# Minibinder against an Actinomycetes glutaredoxin family protein

Target sequence: MGNVSATQKTPVVTLMTRAGCPSCATAQTALEAILADYGLTLQVHDVDQLAGDGDPQPRAEYGDRVPVILLDGAEHGYWEVDEDRLRADLHARR

Starting binder sequence: NIEGEAEKYLELWKKMPGVTLTEFLTALQKNKPEFKKAPEFRKFLKRKIKDPRMLAHVEAVIYQ

Folding the sequences together gives this model.
């Protein structure tokens, strides 16, 4: 059972998604289950909604490749959740 | 030539906010069907798209 210590920066996991994307929904469910083990909340951004809200760059960058997973703002993977690698990276940050 | 024209269209695409590459290429091929028929265009895509998984996805969208 891991606790986030006051001296370590809390990792941020982000999912870039689109509406009507079944694989995005699958990835979100898998990520939420993984992050629950570390007491983390998944940040979810819909690239179509962001574009409609005046921020179109994520749609151009990620829209062909959703689901895209970011760890601390850096691309960690896309299309599939690499659970083992994500857990290893999150564990190293504890 | 096809590759020179394709390069110019790719530069146009980079200026279009929020448009994905596959959306742009689909529209391009609808308006210029000679690109789809030219093997030089497929070679151009293979040269420009370095990620082989992304290349396969783009080719499936365009050449299916």
């Amino acid at each position: 059972m891991g606790n986030v210590s006051a001296t370590q920066k809390t990792p941020v996991v982000t999912l870039m998604t689109r509406a009507g994307c079944p694989s995005c929904a699958t990835a979100q469910t898998a990520l939420e289950a993984i992050l629950a083990d570390y007491g983390l909340t998944l940040q979810v951004h819909d690239v179509d909604q962001l574009a409609g809200d005046g921020d179109p760059q994520p749609r151009a960058e990620y829209g062909d490749r959703v689901p895209v997973i970011l760890l601390d703002g850096a691309e960690h993977g896309y299309w599939e959740v690499d659970e083992d690698r994500l857990r290893a990276d999150l564990h190293a940050r504890r | 030539n096809i590759e020179g024209e394709a390069e110019k269209y790719l530069e146009l695409w980079k200026k279009m906010p929020g448009v994905t590459l596959t959306e742009f290429l689909t529209a391009l091929q609808k308006n210029k069907p000679e690109f789809k028929k030219a093997p030089e265009f497929r070679k151009f895509l293979k040269r420009k798209i370095k990620d082989p998984r992304m290349l396969a996805h783009v080719e499936a969208v365009i050449y299916q």

All structures and effects on binding here are a model's predictions, not measurements.

## Around the target's D64 and W79

Following T22Y, R53F, M54E and H57W, predicted binding was reduced. In the incumbent, T22 hydrogen-bonded to the target's D64, M54 lay against its D64 and R65, R53 paired with its E80, and both R53 and H57 rested on its W79. The mutant could not be placed confidently. Phenylalanine cannot form a salt bridge, and a glutamate at 54 may have been repelled by D64.

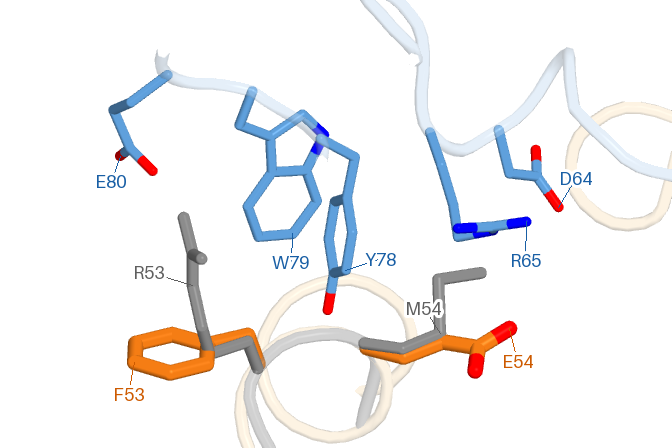
M54E and R53F overlaid on the earlier pose near target D64, R65, W79 and E80, with old side chains gray, new ones orange and target residues blue. Each close-up shows one of several predicted models, with close polar atoms joined by dashes; the text follows the consensus of the predictions, so the two can differ.

G18S, T20M, D51R and R53E versus the incumbent: a large predicted advantage to the incumbent. The binder's G18 backbone had hydrogen-bonded to target R59, T20 to target D64, and D51 to target Y78. No reliable pose emerged. Methionine lacks threonine's hydroxyl, and R53E probably turned the attraction to target E80 into repulsion.

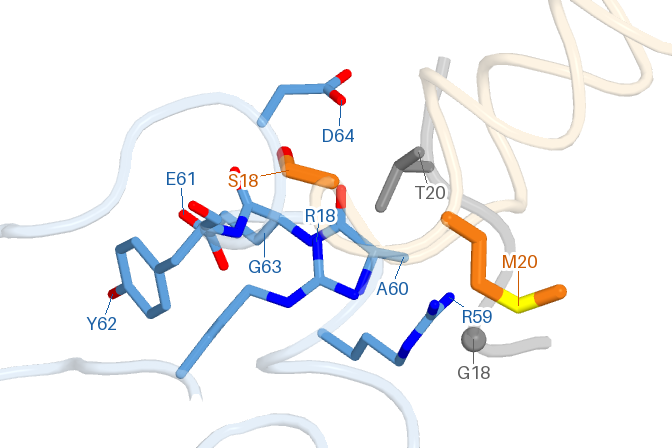
T20M and G18S overlaid on the earlier pose, by target R59, G63 and D64.

When it came to K8R, L10Y and T26S, modelled binding got worse. None of these binder positions, in helices 1 and 2, had been in steady contact with the target, yet the mutant's placement became uncertain. The contacts did not explain this.

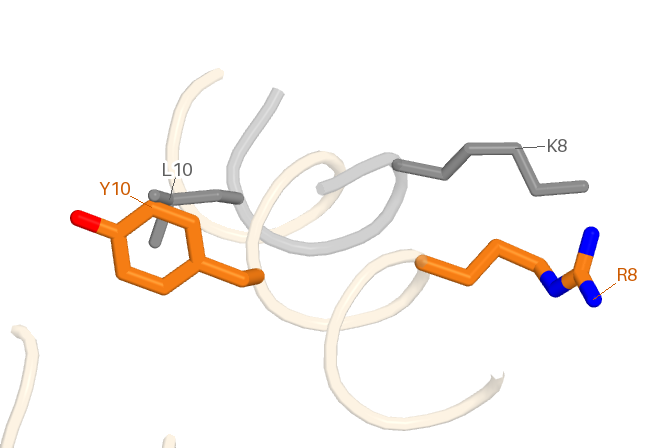
K8R and L10Y, with no target residue near enough to show.

## Binder R53 and the start of helix 2

The V19E, R53F mutant was set against the incumbent, and its predicted binding was far inferior. The binder's loop residue V19 had only grazed target R59 and A60. An aromatic ring at 53 might have stacked on target W79 but could not replace the charge pairing with E80, and the model found no convincing complex.

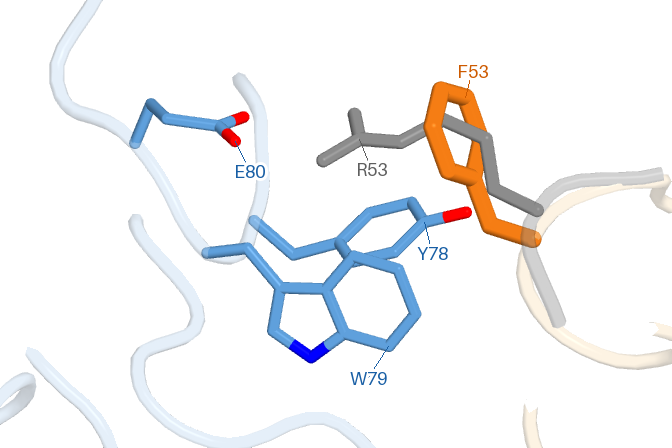
R53F overlaid on the earlier pose, by target Y78, W79 and E80.

Assessed in the model, the P17A, E23L, R53N mutant greatly underperformed the incumbent. The binder's P17 had packed against target P56, and E23 had formed a salt bridge with target R59. Neutralizing both E23 and R53 removed charge pairing at separate parts of the site, plausibly why no dependable pose remained.

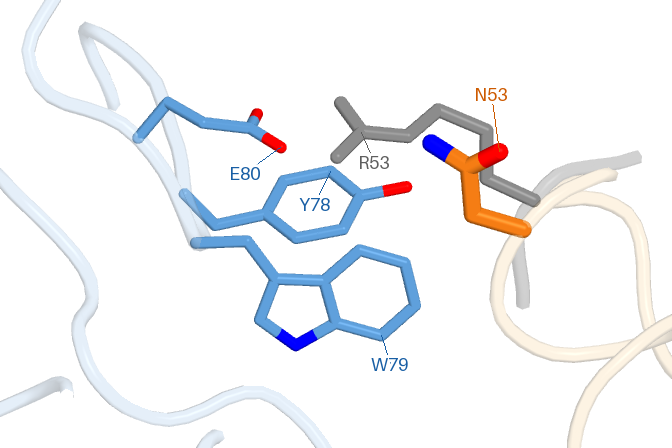
R53N overlaid on the earlier pose, with target Y78, W79 and E80.

The mutant carrying M16I, T20S, E23D and H57R was classed as strongly affinity-reducing in the prediction. The binder's M16 had no lasting contact, but T20 had nestled against target R59, G63 and D64. Serine keeps the hydroxyl while losing a methyl, aspartate has less reach than glutamate, and arginine is a poor copy of the histidine ring that lay on target W79. Any of these could have caused the uncertain docking.

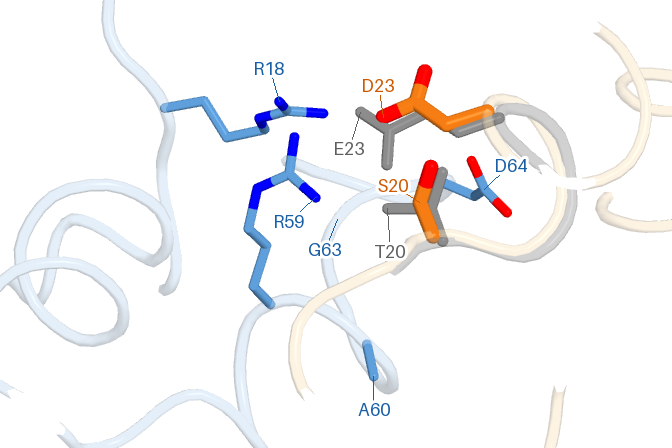
T20S and E23D overlaid on the earlier pose, by target R18, R59 and D64.

Following L21V and R53N, predicted binding was sharply reduced, with no trustworthy pose. The binder's L21 had bonded to target D64 through its backbone, which valine could also do, although its branched side chain suits helices less well. The short, neutral asparagine at 53 could not sustain the salt bridge to target E80.

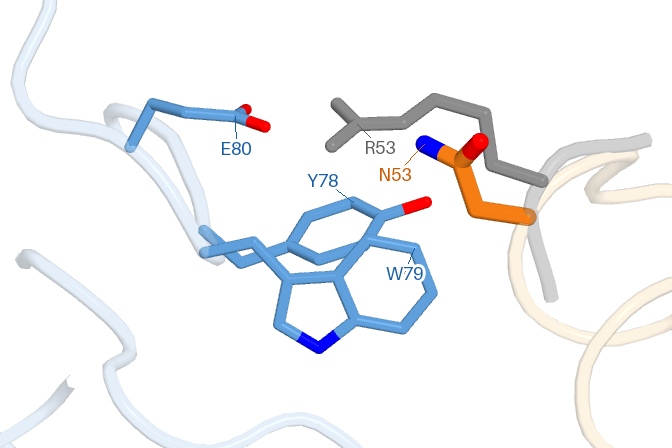
R53N on the earlier design's pose, beside target W79 and E80.

T20S, E23D and M54L versus the incumbent: a wide computed margin for the incumbent, and no settled position for the mutant. Leucine kept binder position 54 hydrophobic. T20S and E23D had now fared badly together twice, hinting that the fit to target R59 and D64 depended on side-chain shape and length as well as chemistry.

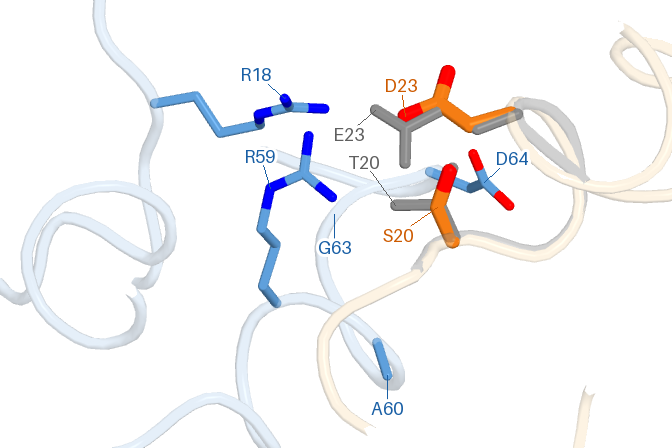
T20S and E23D on the earlier design's pose, near target R59, G63 and D64.

## The binder's periphery and helix 5

When it came to K15R, M16I, A38S and P52K, modelled binding got better, and all four were carried forward. None of these binder residues touched the target steadily before or after, so the contacts offered no explanation. The replacements may have steadied the binder's own structure near its contact loop or helix 5.

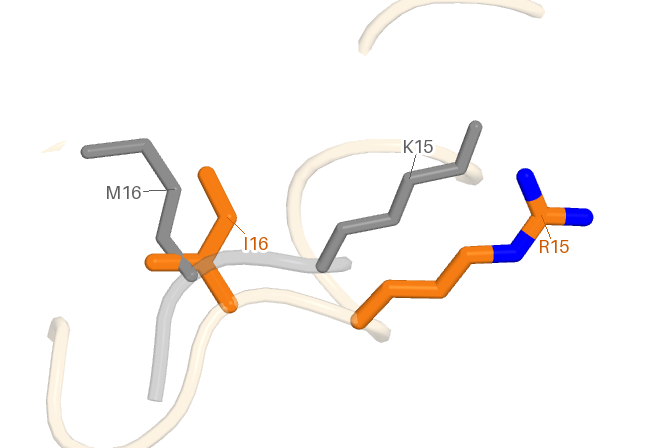
K15R and M16I, with no target residue within drawing range.

The M54L, E59F mutant was set against the new incumbent, and its predicted binding was superior, so both replacements were kept. The binder's L54 still packed against target R65 but no longer against D64, while D51 lost its packing on target Y78. Binder position 59 stayed clear of the target. Leucine, less flexible than methionine, may have suited the aliphatic stem of R65, but neither replacement was tested alone. The result did suggest that M54L had not been the main problem alongside T20S and E23D.

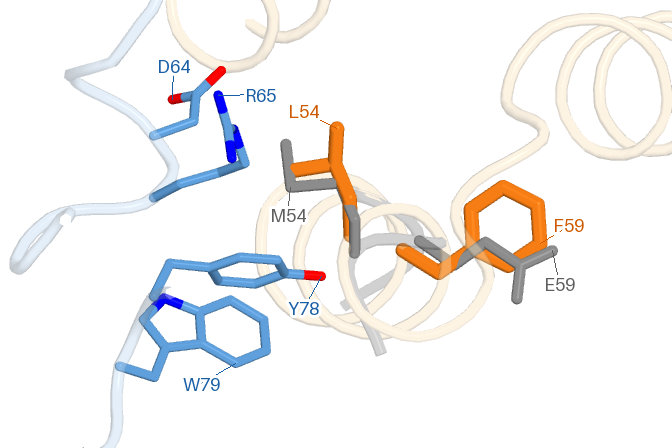
M54L and E59F, with target D64, R65, Y78 and W79.

Assessed computationally, the P17I, G18L, L21N, H57F mutant fell far short of the incumbent and could not be docked with confidence. In this incumbent, H57 lay against target D64 and W79 and hydrogen-bonded to the D64 backbone, a bond phenylalanine cannot make. Replacing the binder's proline and glycine may also have reshaped the loop that met target P56 and R59.

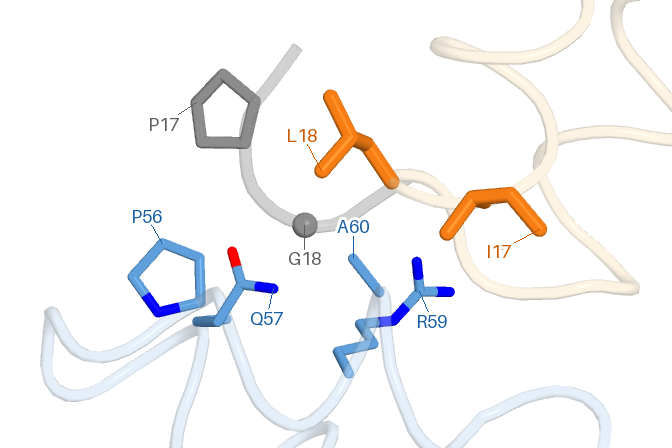
G18L and P17I overlaid on the earlier pose, by target P56, R59 and A60.

The E23N, L54F mutant was classed as strongly affinity-reducing by the model, which left its pose unresolved. The incumbent's E23 formed salt bridges with target R18 and R59, and neutral asparagine could not reproduce them. Phenylalanine may also have been too bulky for the space beside target R65.

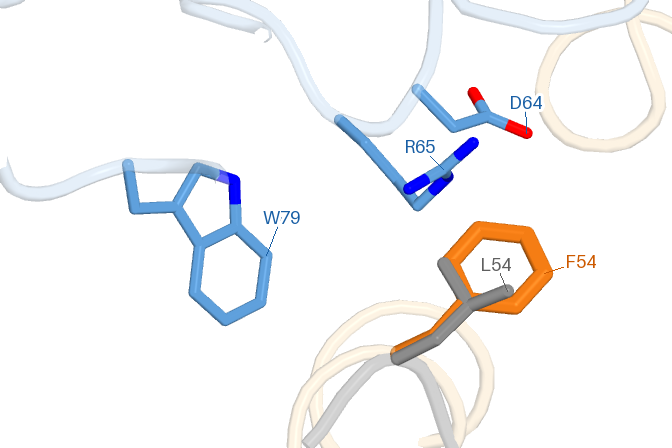
L54F overlaid on the earlier pose, by target D64, R65 and W79.

Following L10Y, W13Y and Q29V, predicted binding was enhanced, and this mutant became the incumbent. The binder's W13 had brushed target A60, whereas none of the new residues made steady contact, so any benefit was presumably indirect. L10Y had also appeared in a weaker mutant, showing how hard it was to judge one replacement from a group.

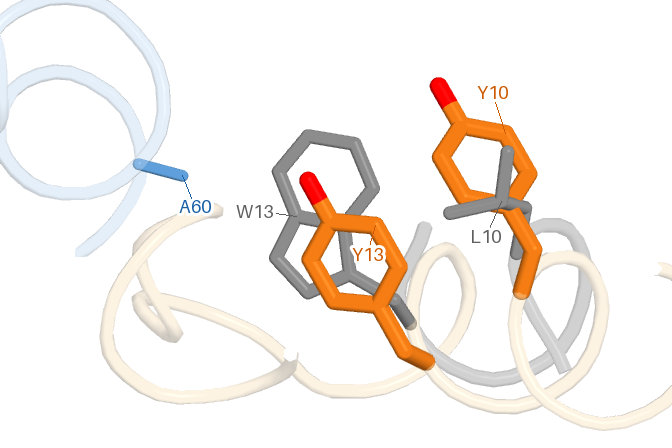
W13Y and L10Y, with target A60.

L54A and H57L versus the incumbent: a large predicted advantage to the incumbent. Alanine removed most of the binder side chain that had met target R65, and leucine took away the flat ring that had met target W79. Helix 5 probably lost much of its fit, and no credible pose was found.

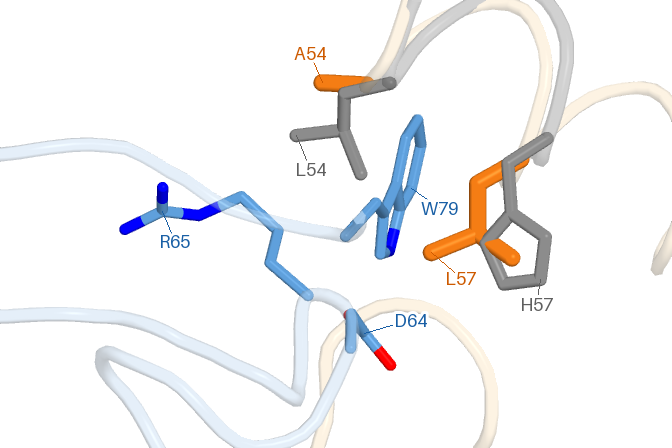
L54A and H57L overlaid on the earlier pose, by target D64, R65 and W79.

## The target's R59 to R65 stretch

When it came to V19L and T22D, modelled binding got much worse and the complex became uncertain. The binder's V19 was only a marginal contact, but T22 held target D64 through both backbone and side chain. Aspartate swapped a hydrogen-bond donor for a negative charge facing another, making it the likelier cause.

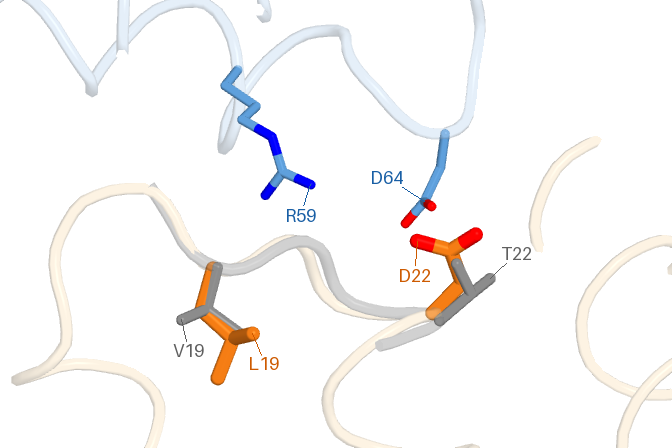
T22D and V19L overlaid on the earlier pose, by target R59 and D64.

The P17T, T20P, R53K mutant was set against the incumbent, and its computed binding was far inferior, without a reliable pose. Proline at binder position 20 had no donor for target D64, and threonine at 17 removed the ring that had rested on target P56. Lysine kept the charge for target E80 but lacked arginine's flat end group, which may have mattered against W79.

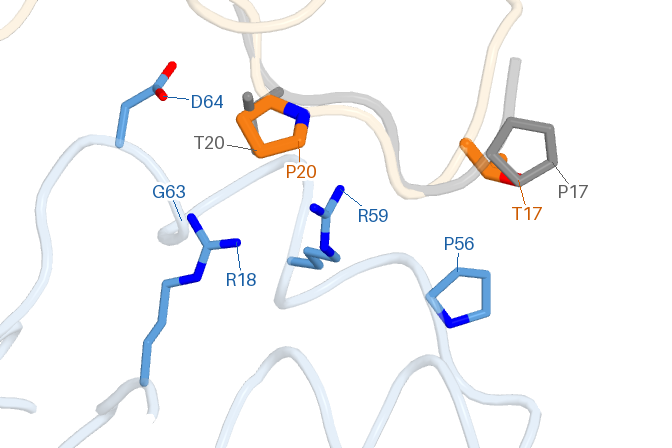
T20P and P17T overlaid on the earlier pose, by target P56, R59 and D64.

Assessed in the model, the V19I, L54I mutant underperformed the incumbent. The binder's I19 skimmed target R59 and A60 just as valine had, while I54 kept the contact with target R65 and also reached Y78 and W79. Broader contact thus did not bring better predicted binding. Isoleucine's branching near the backbone may have sat less comfortably in helix 5.

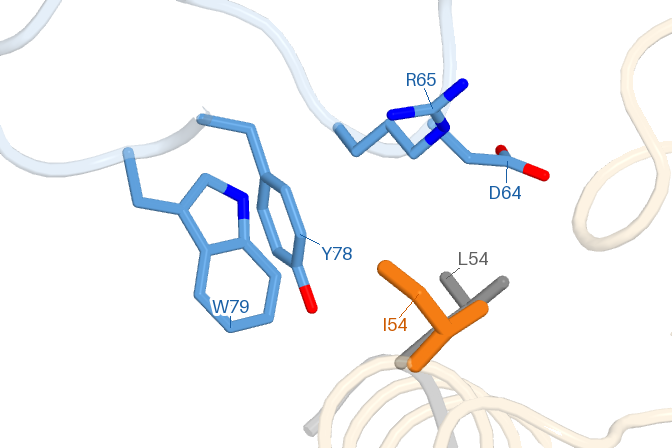
L54I, with target D64, R65, Y78 and W79.

The E23D, L54I mutant was classed as strongly affinity-reducing in the prediction. L54I had been compatible with a defined pose when paired with V19I, but here there was none. That pointed to E23D, whose shorter side chain probably struggled to reach target R59.

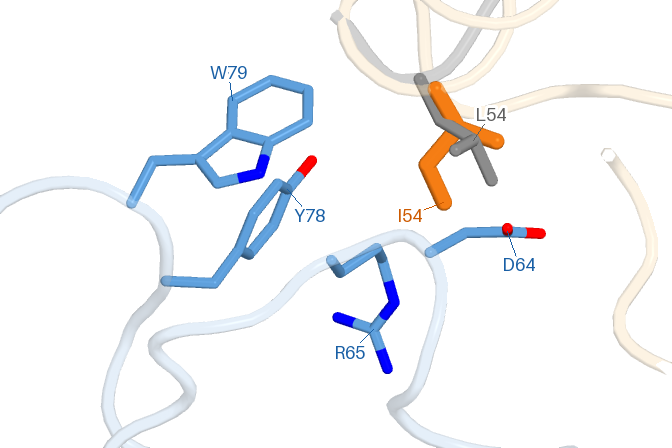
L54I overlaid on the earlier pose, by target R65, Y78 and W79.

Following G18E, T20S, L21Y and T22N, predicted binding was greatly reduced. All four binder positions had supplied hydrogen bonds, G18 to target R59 and the others to target D64. Serine and asparagine can still donate such bonds, so the lack of a confident placement suggested that the local geometry mattered too.

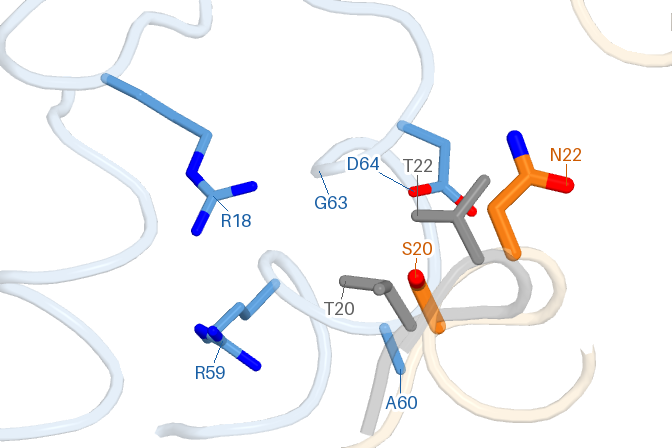
T20S and T22N overlaid on the earlier pose, by target R59, G63 and D64.

## The whole interface

The best design combined L10Y, W13Y, K15R, M16I, Q29V, A38S, P52K, M54L and E59F. It was predicted to bind far better than the starting design, with a confidently modelled interface.

Final binder sequence: NIEGEAEKYYELYKRIPGVTLTEFLTALVKNKPEFKKSPEFRKFLKRKIKDKRLLAHVFAVIYQ

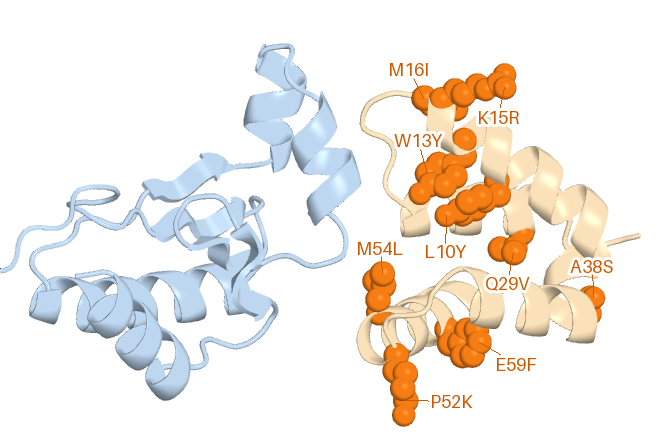
The final complex, with the target pale blue, the binder pale orange and side chains that differ from the start as orange spheres.

The predictions favored a binder that met target D64 with the start of helix 2, using threonines at 20 and 22 and the backbone of 21 and 22. Just before it, P17 covered target P56 and the G18 backbone bonded to target R59. They also favored complementary charges of sufficient reach: glutamate at 23 for target R59, and arginine at 53 for target E80 and the adjacent W79. The binder's D51 bonded to target Y78, a medium-sized hydrophobic residue at 54, best leucine, lay on target R65, and histidine at 57 lay on W79.

Mutants were disfavored when they put acidic residues opposite target D64 or E80, shortened or neutralized the binder's charged contacts, or altered its 17–22 segment, although replacements always came in groups and individual blame remained an inference. Apart from M54L, every retained replacement lay outside the steady contacts. The predictions therefore favored preserving this polar core and seeking gains in the surrounding scaffold.